Engineer: The target is a DUF6455 family protein from Paracoccaceae, with this sequence: MIGLTRLDRHATLVGRMAETTGIDMADALVTGRLSGPSLRGAVLRCCGCDKAEACQGWLDAQERGRQERQAGAAPATAPDYCRNRDLMARLRP

The starting nanobody, numbered sequentially along the chain, is: QVQLVESGGGLVQAGGSLRLSCAASGFTFIINSMYWYRQAPGKEREWVAAIRILFGITEYADSVKGRFTISRDNAKNTVYLQMNSLKPEDTAVYYCYVPLRGDYWGQGTQVTVSA

Co-folded model of the target and the binder:
């Protein structure tokens, strides 16, 4: 079983990726566009990713840029290495 | 803004029970882990219990295993700590904590266990 620390890291990355790519995860869950099992699957896929450091750096940069240009900016698209990029694209409103 | 509000602390005799609550807001509850820590006077803050909310996976410090249970209610965005068979050494301020980009701590709730 994956340890709690690894699950925490990758759940955080999934949540940050959703935010950065314009996904309202709470709304997706309430409206049924995202299920609990699908979200657990996304976290487990992310746990299998070997690009966690690149992902963190990319998210850090996106979050800095978003804070500076917040009004009117389109959400970023997930990097090509993200194992959840297709999920993020499908959940985009 | 992130808010964590603890409640349920109080004075109880050894062997008694208390249930602490931590109401959370300002972040997506289900994707996060939440933690209980405690700090006794003159001691370092120490980890007590953790829950991976999405998976329902729990972990406990050895000193509380079998006596404390961490749980959550996703509808209320609330984490609980059920404390049974309390001992005087459990006396501390209990804090809930979420490790977002910044460390966020609640205000704490005092638990006092008398002999």
């Amino acid at each position: 079983m994956i340890g709690l620390t690894r699950l925490d890291r990758h759940a955080t990355l999934v949540g940050r990726m959703a935010e950065t790519t314009g996904i309202d995860m709470a709304d997706a869950l309430v409206t049924g566009r995202l299920s609990g099992p699908s979200l657990r699957g996304a976290v487990l896929r992310c746990c299998g990713c070997d690009k966690a450091e690149a992902c963190q750096g990319w998210l850090d940069a996106q979050e800095r840029g978003r804070q500076e240009r917040q009004a009117g900016a389109a959400p970023a698209t997930a990097p090509d290495y993200c194992r959840n990029r297709d999920l993020m694209a499908r959940l985009r409103p | 803004q992130v808010q964590l509000v603890e409640s349920g602390g109080g004075l109880v005799q050894a062997g008694g029970s208390l249930r602490l609550s931590c109401a959370a807001s300002g972040f997506t509850f289900i994707i996060n882990s939440m933690y209980w820590y405690r700090q006794a006077p003159g001691k370092e803050r120490e980890w007590v219990a953790a829950i991976r909310i999405l998976f329902g996976i729990t972990e406990y410090a050895d000193s509380v295993k079998g006596r404390f249970t961490i749980s959550r209610d996703n509808a209320k965005n609330t984490v609980y700590l059920q404390m049974n068979s309390l001992k005087p050494e459990d006396t501390a301020v209990y804090y809930c904590y979420v490790p977002l980009r910044g460390d966020y701590w609640g205000q704490g709730t005092q638990v006092t266990v008398s002999a």

Analyst: All structures and outcomes here are computed predictions, untested by experiment.

Engineer: The first candidate changes the binder's isoleucine 31 to leucine, serine 33 to alanine, arginine 52 to serine and arginine 101 to tyrosine. Would dropping it mean missing a better binder?

Analyst: No, predicted binding declines sharply, and no reliable pose emerges. Originally, Ile31 touches the target's Ala11, Met25 and Leu39, Ser33 and Arg52 make polar bonds to its Asp8, and Arg101 pairs with its Glu19 and Glu63. Losing those bonds may hurt, but no single mutation can be blamed.

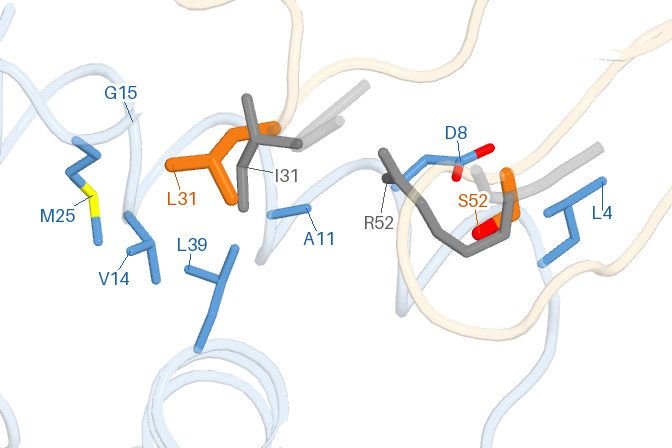
Isoleucine 31 to leucine and arginine 52 to serine near target Asp8, Ala11 and Met25, with old side chains gray, new ones orange and target residues blue. Here and below, any dashes link polar atoms that lie close in one sampled model; the text counts only contacts that most of the models share.

Engineer: Is leucine 54 to methionine predicted to give a stronger binder than the running best?

Analyst: No, a far weaker one is predicted. In CDR2, Leu54 rests against the target's Leu39 and Arg40, with a backbone hydrogen bond to Arg40. Methionine leaves the pose uncertain, perhaps because its longer, flexible chain fits poorly.

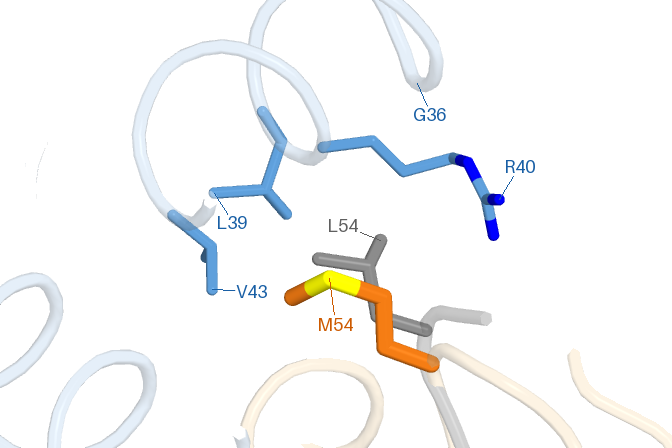
Leucine 54 to methionine beside target Leu39, Arg40 and Val43.

Engineer: Judge arginine 52 to tyrosine: does predicted binding drop?

Analyst: Yes, it drops in the prediction. Arg52, also in CDR2, lies against the target's Leu4 and Leu7 and forms a salt bridge with Asp8. Tyrosine cannot supply that charge, but without a dependable pose the cause is unclear.

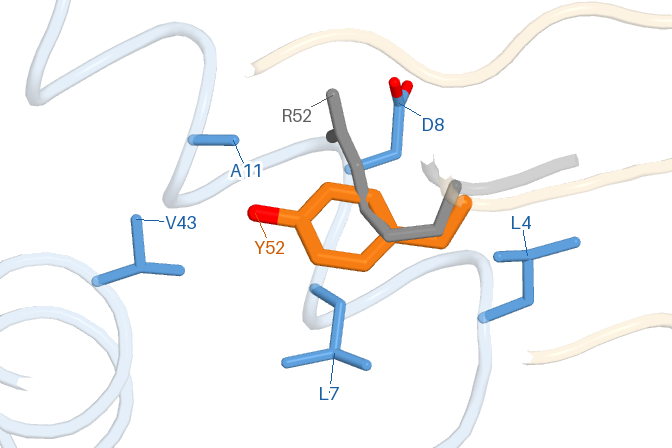
Arginine 52 to tyrosine beside target Leu4, Leu7 and Asp8.

Engineer: Is combining threonine 28 to isoleucine, isoleucine 31 to leucine, arginine 52 to phenylalanine and proline 99 to arginine an upgrade?

Analyst: Yes, a predicted upgrade, and it becomes the running best. In CDR1, Ile28 reaches the target's Met25, where threonine had no stable contact, and Leu31 keeps isoleucine's partners. Phe52 gives up the salt bridge but covers the target's Leu4, Leu7 and Ala11. Position 99 makes no lasting contact either way. Added nonpolar packing plausibly helps, though the credit belongs to the set.

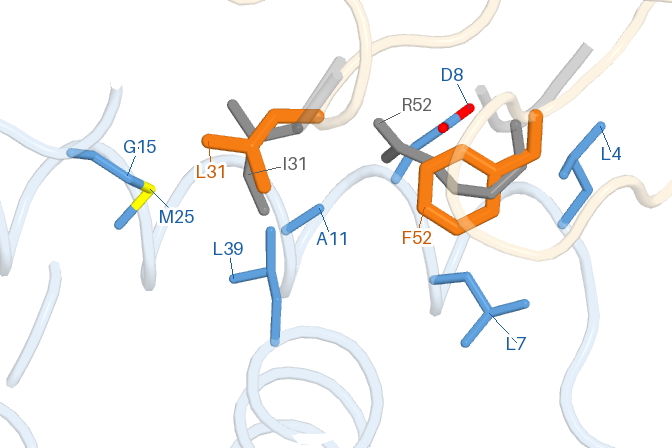
Isoleucine 31 to leucine and arginine 52 to phenylalanine near target Leu4, Leu7, Ala11 and Met25.

Engineer: After phenylalanine 52 to tyrosine, is the binder modelled to attach better?

Analyst: No, it is modelled to attach less well. Tyr52 keeps the ring's contacts and adds the target's Asp8, while binder Ile57 picks up Leu4, so the extra contacts don't explain the decline. Tyrosine has now lost to both arginine and phenylalanine, suggesting its hydroxyl is awkward at this largely nonpolar spot.

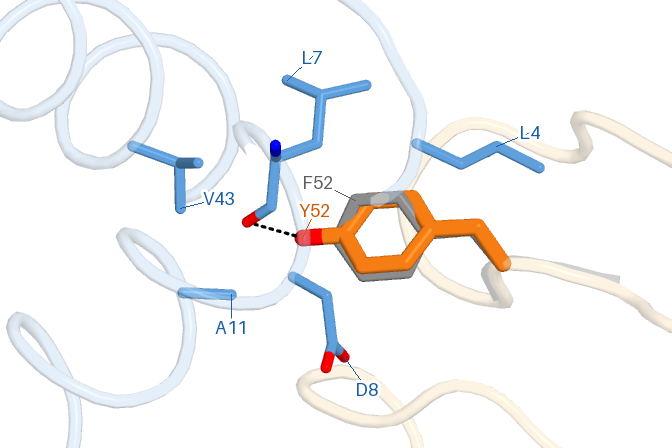
Phenylalanine 52 to tyrosine beside target Leu4, Leu7, Asp8 and Ala11.

Engineer: Is weaker binding predicted with leucine 31 to isoleucine, phenylalanine 52 to tryptophan, leucine 54 to methionine and phenylalanine 55 to tryptophan?

Analyst: Yes, much weaker binding is predicted, with no trustworthy pose. Phe55 normally nestles among the target's Leu7, Arg40, Val43 and Leu44. The bulkier tryptophans may crowd the interface, but Met54 was already damaging alone.

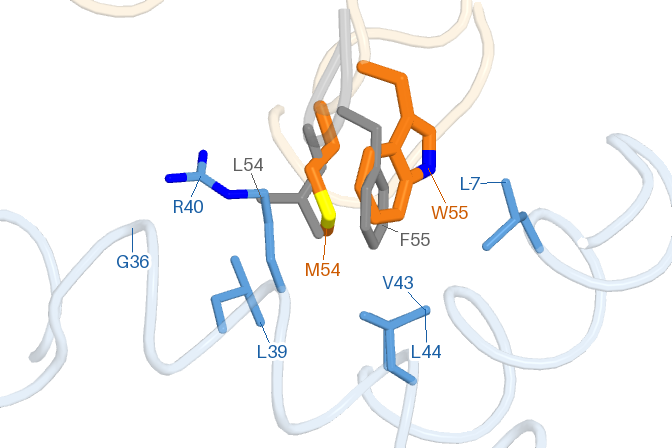
Phenylalanine 55 to tryptophan and leucine 54 to methionine near target Leu7, Arg40, Val43 and Leu44.

Engineer: Would skipping serine 33 to proline mean missing a better binder?

Analyst: Yes, keep it: predicted binding is far better, making this the running best. Pro33 trades serine's hydrogen bond to the target's Asp8 for packing against Leu4 and Asp8. Binder Asn32 gains a hydrogen bond to Thr12, Tyr35 meets Leu4, and Arg99 meets Asp8, although Leu31 leaves Met25 and Phe52 leaves Ala11. Proline's rigid ring may hold CDR1 in a shape that suits this helix.

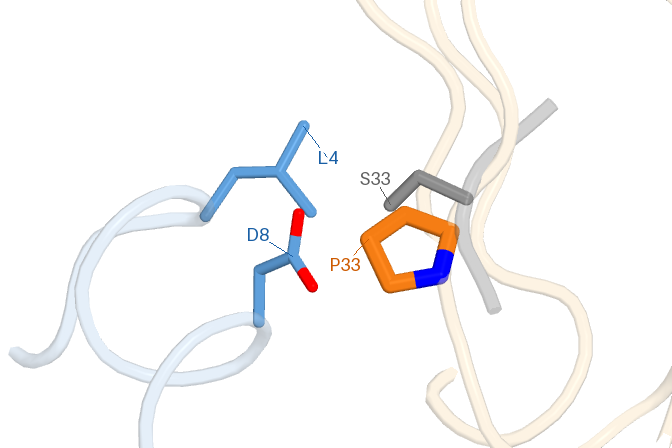
Serine 33 to proline beside target Leu4 and Asp8.

Engineer: Is the candidate with proline 33 to serine, phenylalanine 52 to tyrosine, arginine 99 to proline and arginine 101 to tyrosine computed to be stronger?

Analyst: No, it is computed to be far weaker and cannot be placed reliably. It removes the two arginines from CDR3, which touch the target's Asp8 and its glutamates. Ser33 and Tyr52 have each fared worse in single comparisons, so the arginines' share is unknown.

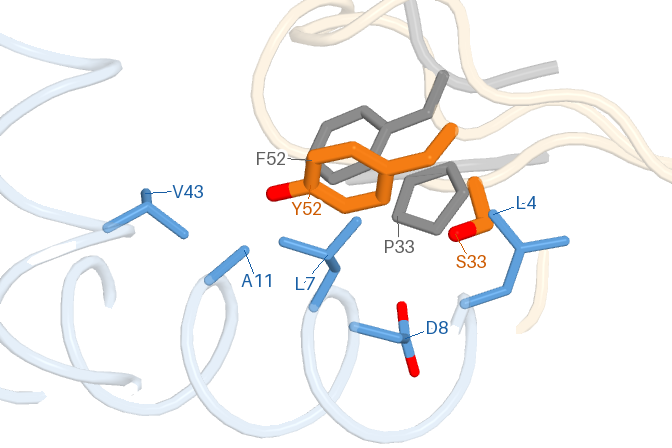
Phenylalanine 52 to tyrosine and proline 33 to serine near target Leu4, Leu7 and Asp8.

Engineer: Does modelled binding drop with isoleucine 28 to arginine, proline 33 to asparagine, phenylalanine 55 to aspartate and arginine 101 to lysine?

Analyst: Yes, the predicted drop is steep, and the pose is unresolved. Lysine preserves the charge that pairs with the target's Glu19 and Glu63. The other mutations put polar groups where the binder packed against the target's Met25, Leu4 and Leu44, a likelier source of trouble.

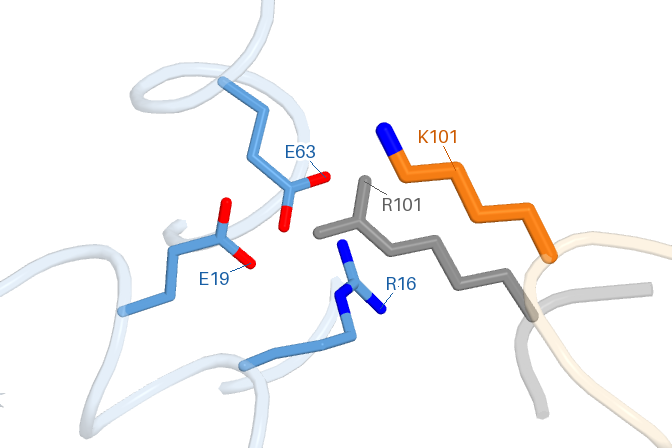
Arginine 101 to lysine beside target Arg16, Glu19 and Glu63.

Engineer: Do isoleucine 30 to arginine, tyrosine 35 to arginine, phenylalanine 55 to methionine and leucine 100 to arginine make an upgrade?

Analyst: No, a large predicted downgrade. Arg35 replaces a hydrogen bond to the target's Asp8 with a salt bridge, Arg100 gains one to Glu19, and Met55 keeps phenylalanine's partners. However, Arg30 only grazes the target's Leu29, where isoleucine packed, and binder Glu59 and Arg99 lose their contacts. The new charge pairs apparently cannot offset poorer packing.

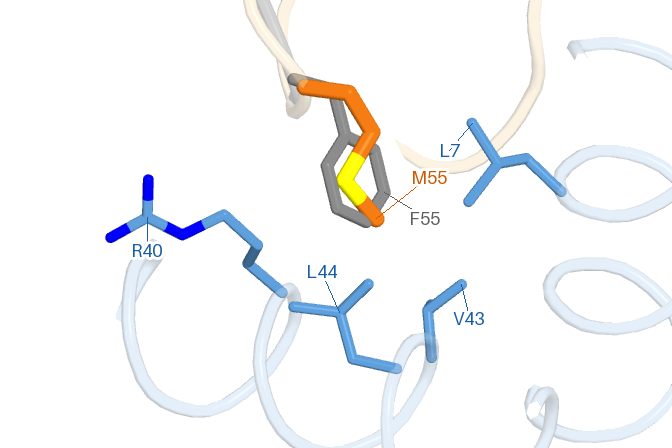
Phenylalanine 55 to methionine beside target Leu7, Arg40, Val43 and Leu44.

Engineer: Is the binder expected to attach better after proline 33 to serine, arginine 99 to proline, leucine 100 to alanine and arginine 101 to tyrosine?

Analyst: No, much less well in the prediction. Ser33 regains its hydrogen bond to the target's Asp8 and Phe52 regains Ala11, but Asn32 loses Thr12 and Tyr35 loses Leu4. All three mutated CDR3 positions lack stable contact, so the glutamate salt bridges vanish. Both loops probably contribute to the loss.

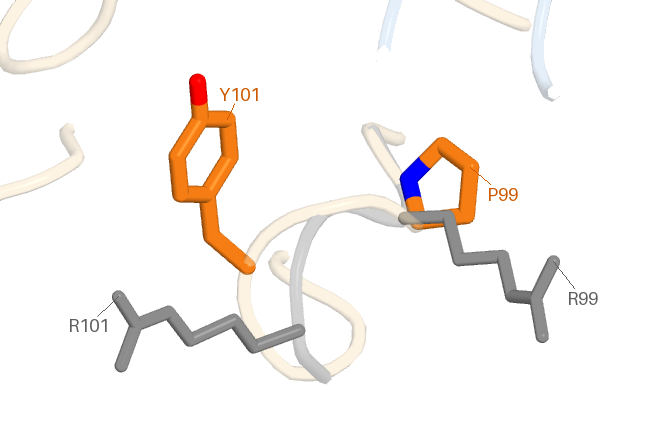
Arginine 101 to tyrosine and arginine 99 to proline, with the old binder laid onto the new pose and no target residue close enough to draw.

Engineer: Is leucine 54 to asparagine expected to weaken binding?

Analyst: Yes, far weaker binding is predicted, without a credible pose. Leu54 now touches the target's Gly36 as well as Leu39 and Arg40. Asparagine is similar in size but polar, which suggests this site needs a hydrocarbon surface.

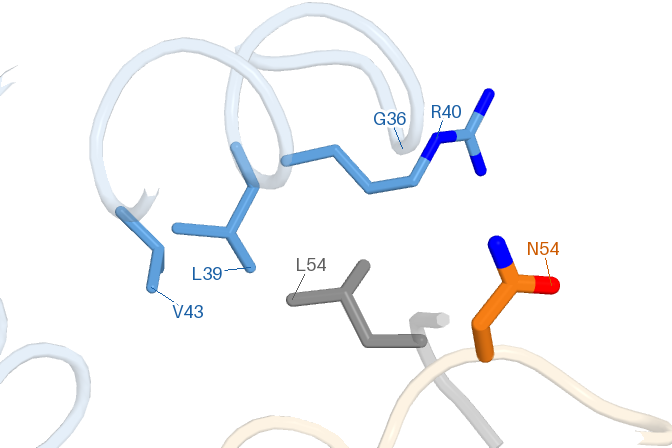
Leucine 54 to asparagine, laid onto the earlier pose, beside target Gly36, Leu39 and Arg40.

Engineer: I'm tempted to drop leucine 54 to isoleucine. Would I miss a better binder?

Analyst: No, it is predicted to bind about the same, so Leu54 stays. Isoleucine keeps the target's Leu39 and the backbone bond to Arg40, but stops packing against Gly36 and Arg40. Binder Ile30 also reaches Leu39. A compact, branched hydrocarbon seems sufficient here.

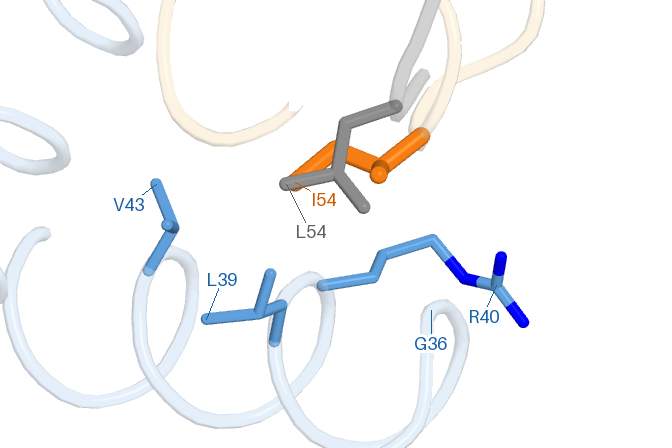
Leucine 54 to isoleucine beside target Gly36, Leu39 and Arg40.

Engineer: Are isoleucine 28 to aspartate, phenylalanine 52 to leucine, leucine 54 to lysine and arginine 99 to threonine predicted to give a stronger binder?

Analyst: No, a much weaker one is computed, and its placement is uncertain. Asp28 puts charge where the binder touched the target's Met25, and Lys54 would bring positive charge near its Arg40. Either could hurt, as could shrinking positions 52 and 99.

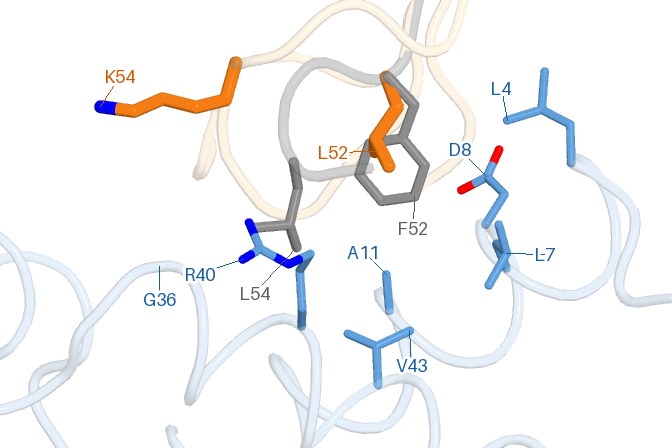
Leucine 54 to lysine and phenylalanine 52 to leucine, laid onto the earlier pose, near target Leu4, Leu7 and Arg40.

Engineer: Judge glutamate 59 to aspartate: does computed binding drop?

Analyst: No, predicted binding holds steady, and Glu59 stays. This CDR2 glutamate leans on the target's Leu4, which the shorter aspartate no longer reliably reaches. That contact appears dispensable.

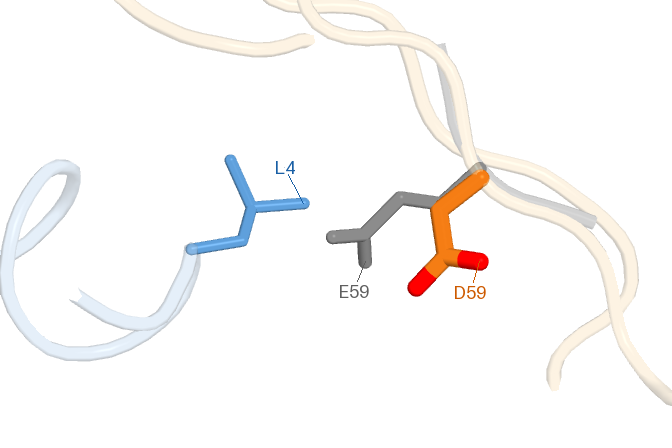
Glutamate 59 to aspartate beside target Leu4.

Engineer: Is the candidate with leucine 31 to arginine, proline 33 to serine, arginine 99 to proline and leucine 100 to alanine an upgrade?

Analyst: No, it is modelled as a major downgrade, with no settled pose. Arginine is probably ill-suited to the target's nonpolar Ala11 and Leu39, where Leu31 sits, but losing Pro33 may explain much of the decline.

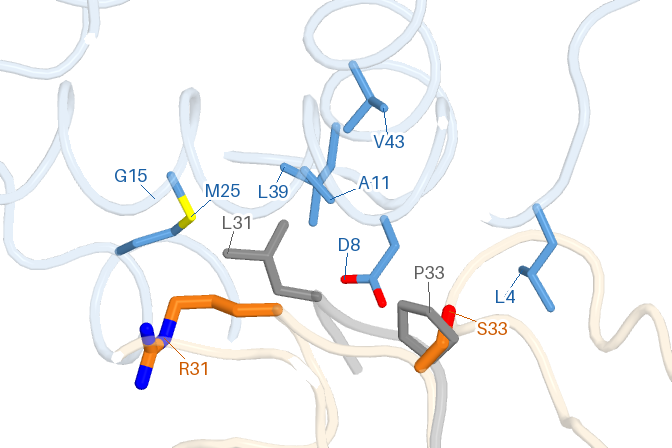
Leucine 31 to arginine and proline 33 to serine, laid onto the earlier pose, near target Asp8, Ala11 and Leu39.

Engineer: After leucine 54 to phenylalanine, is the binder expected to attach better?

Analyst: No, predicted attachment is far poorer and the pose is doubtful. The ring may be too bulky for leucine's place by the target's Gly36, Leu39 and Arg40. As with methionine, being hydrophobic seems insufficient without the shape.

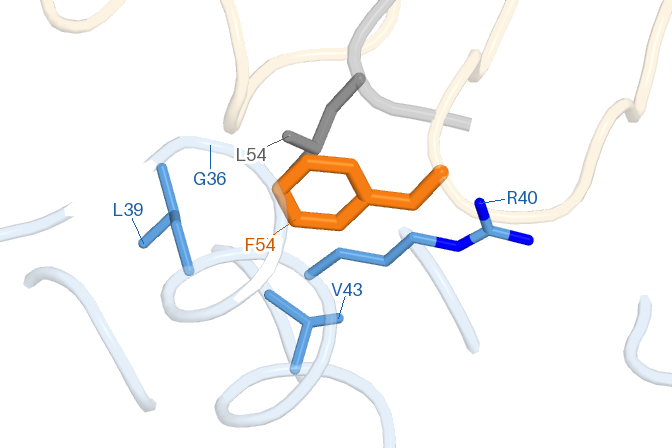
Leucine 54 to phenylalanine beside target Gly36, Leu39 and Arg40.

Engineer: Is weaker binding expected from asparagine 32 to aspartate, phenylalanine 52 to isoleucine, leucine 54 to serine and phenylalanine 55 to glycine?

Analyst: Yes, far weaker binding is predicted, again without a reliable pose. Asn32 hydrogen-bonds to the target's Asp8 and Thr12, and aspartate could repel Asp8. The other mutations strip much of CDR2's nonpolar surface, though the effects cannot be separated.

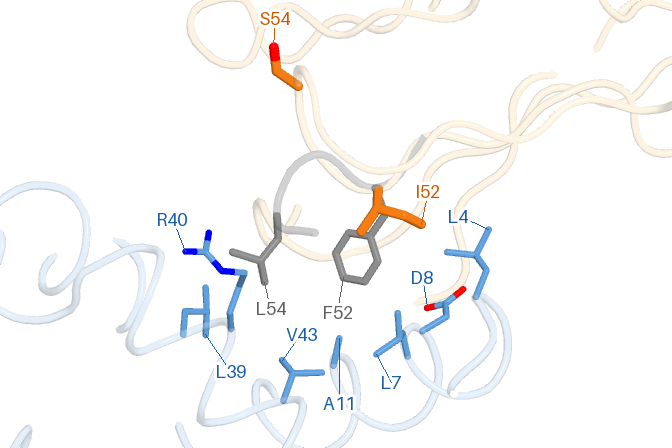
Leucine 54 to serine and phenylalanine 52 to isoleucine, laid onto the earlier pose, near target Leu4, Leu7, Leu39 and Arg40.

Engineer: Which design is best overall?

Analyst: The one carrying Ile28, Leu31, Pro33, Phe52 and Arg99, predicted to bind far better than the start: QVQLVESGGGLVQAGGSLRLSCAASGFIFILNPMYWYRQAPGKEREWVAAIFILFGITEYADSVKGRFTISRDNAKNTVYLQMNSLKPEDTAVYYCYVRLRGDYWGQGTQVTVSA

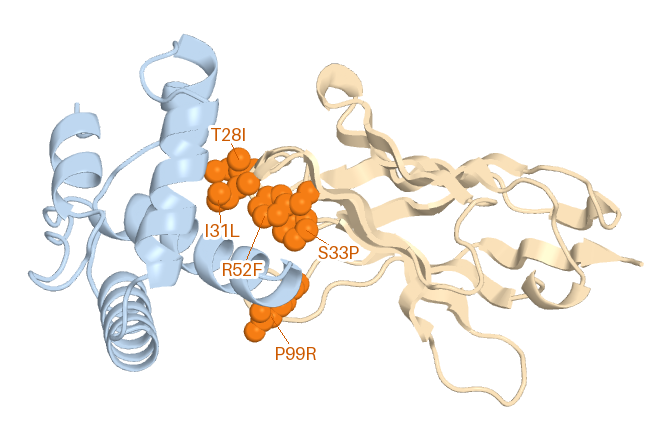
The final complex, with the target pale blue, the binder pale orange and side chains that differ from the start as orange spheres.

Engineer: What does this target want from a binder?

Analyst: The predictions favor closely fitted nonpolar side chains against its helices. The clearest evidence supports binder Pro33 against the target's Leu4 and Asp8, phenylalanine over tyrosine at 52 against Leu4 and Leu7, and leucine or isoleucine at 54 against Leu39. Binder Ile28, Ile30, Leu31 and Phe55 extend that packing, though none is tested alone.

On the polar side, binder Asn32 and Tyr35 hydrogen-bond to the target's Asp8, Arg99 rests against it, and Arg101 pairs with Glu19 and Glu63 despite the nearby target Arg16 and Arg66. Binder position 59 accepts either acidic residue. The predictions argue against polar, long or aromatic side chains at 54 and, less certainly, against trading nonpolar contacts for charged ones, even when new salt bridges form.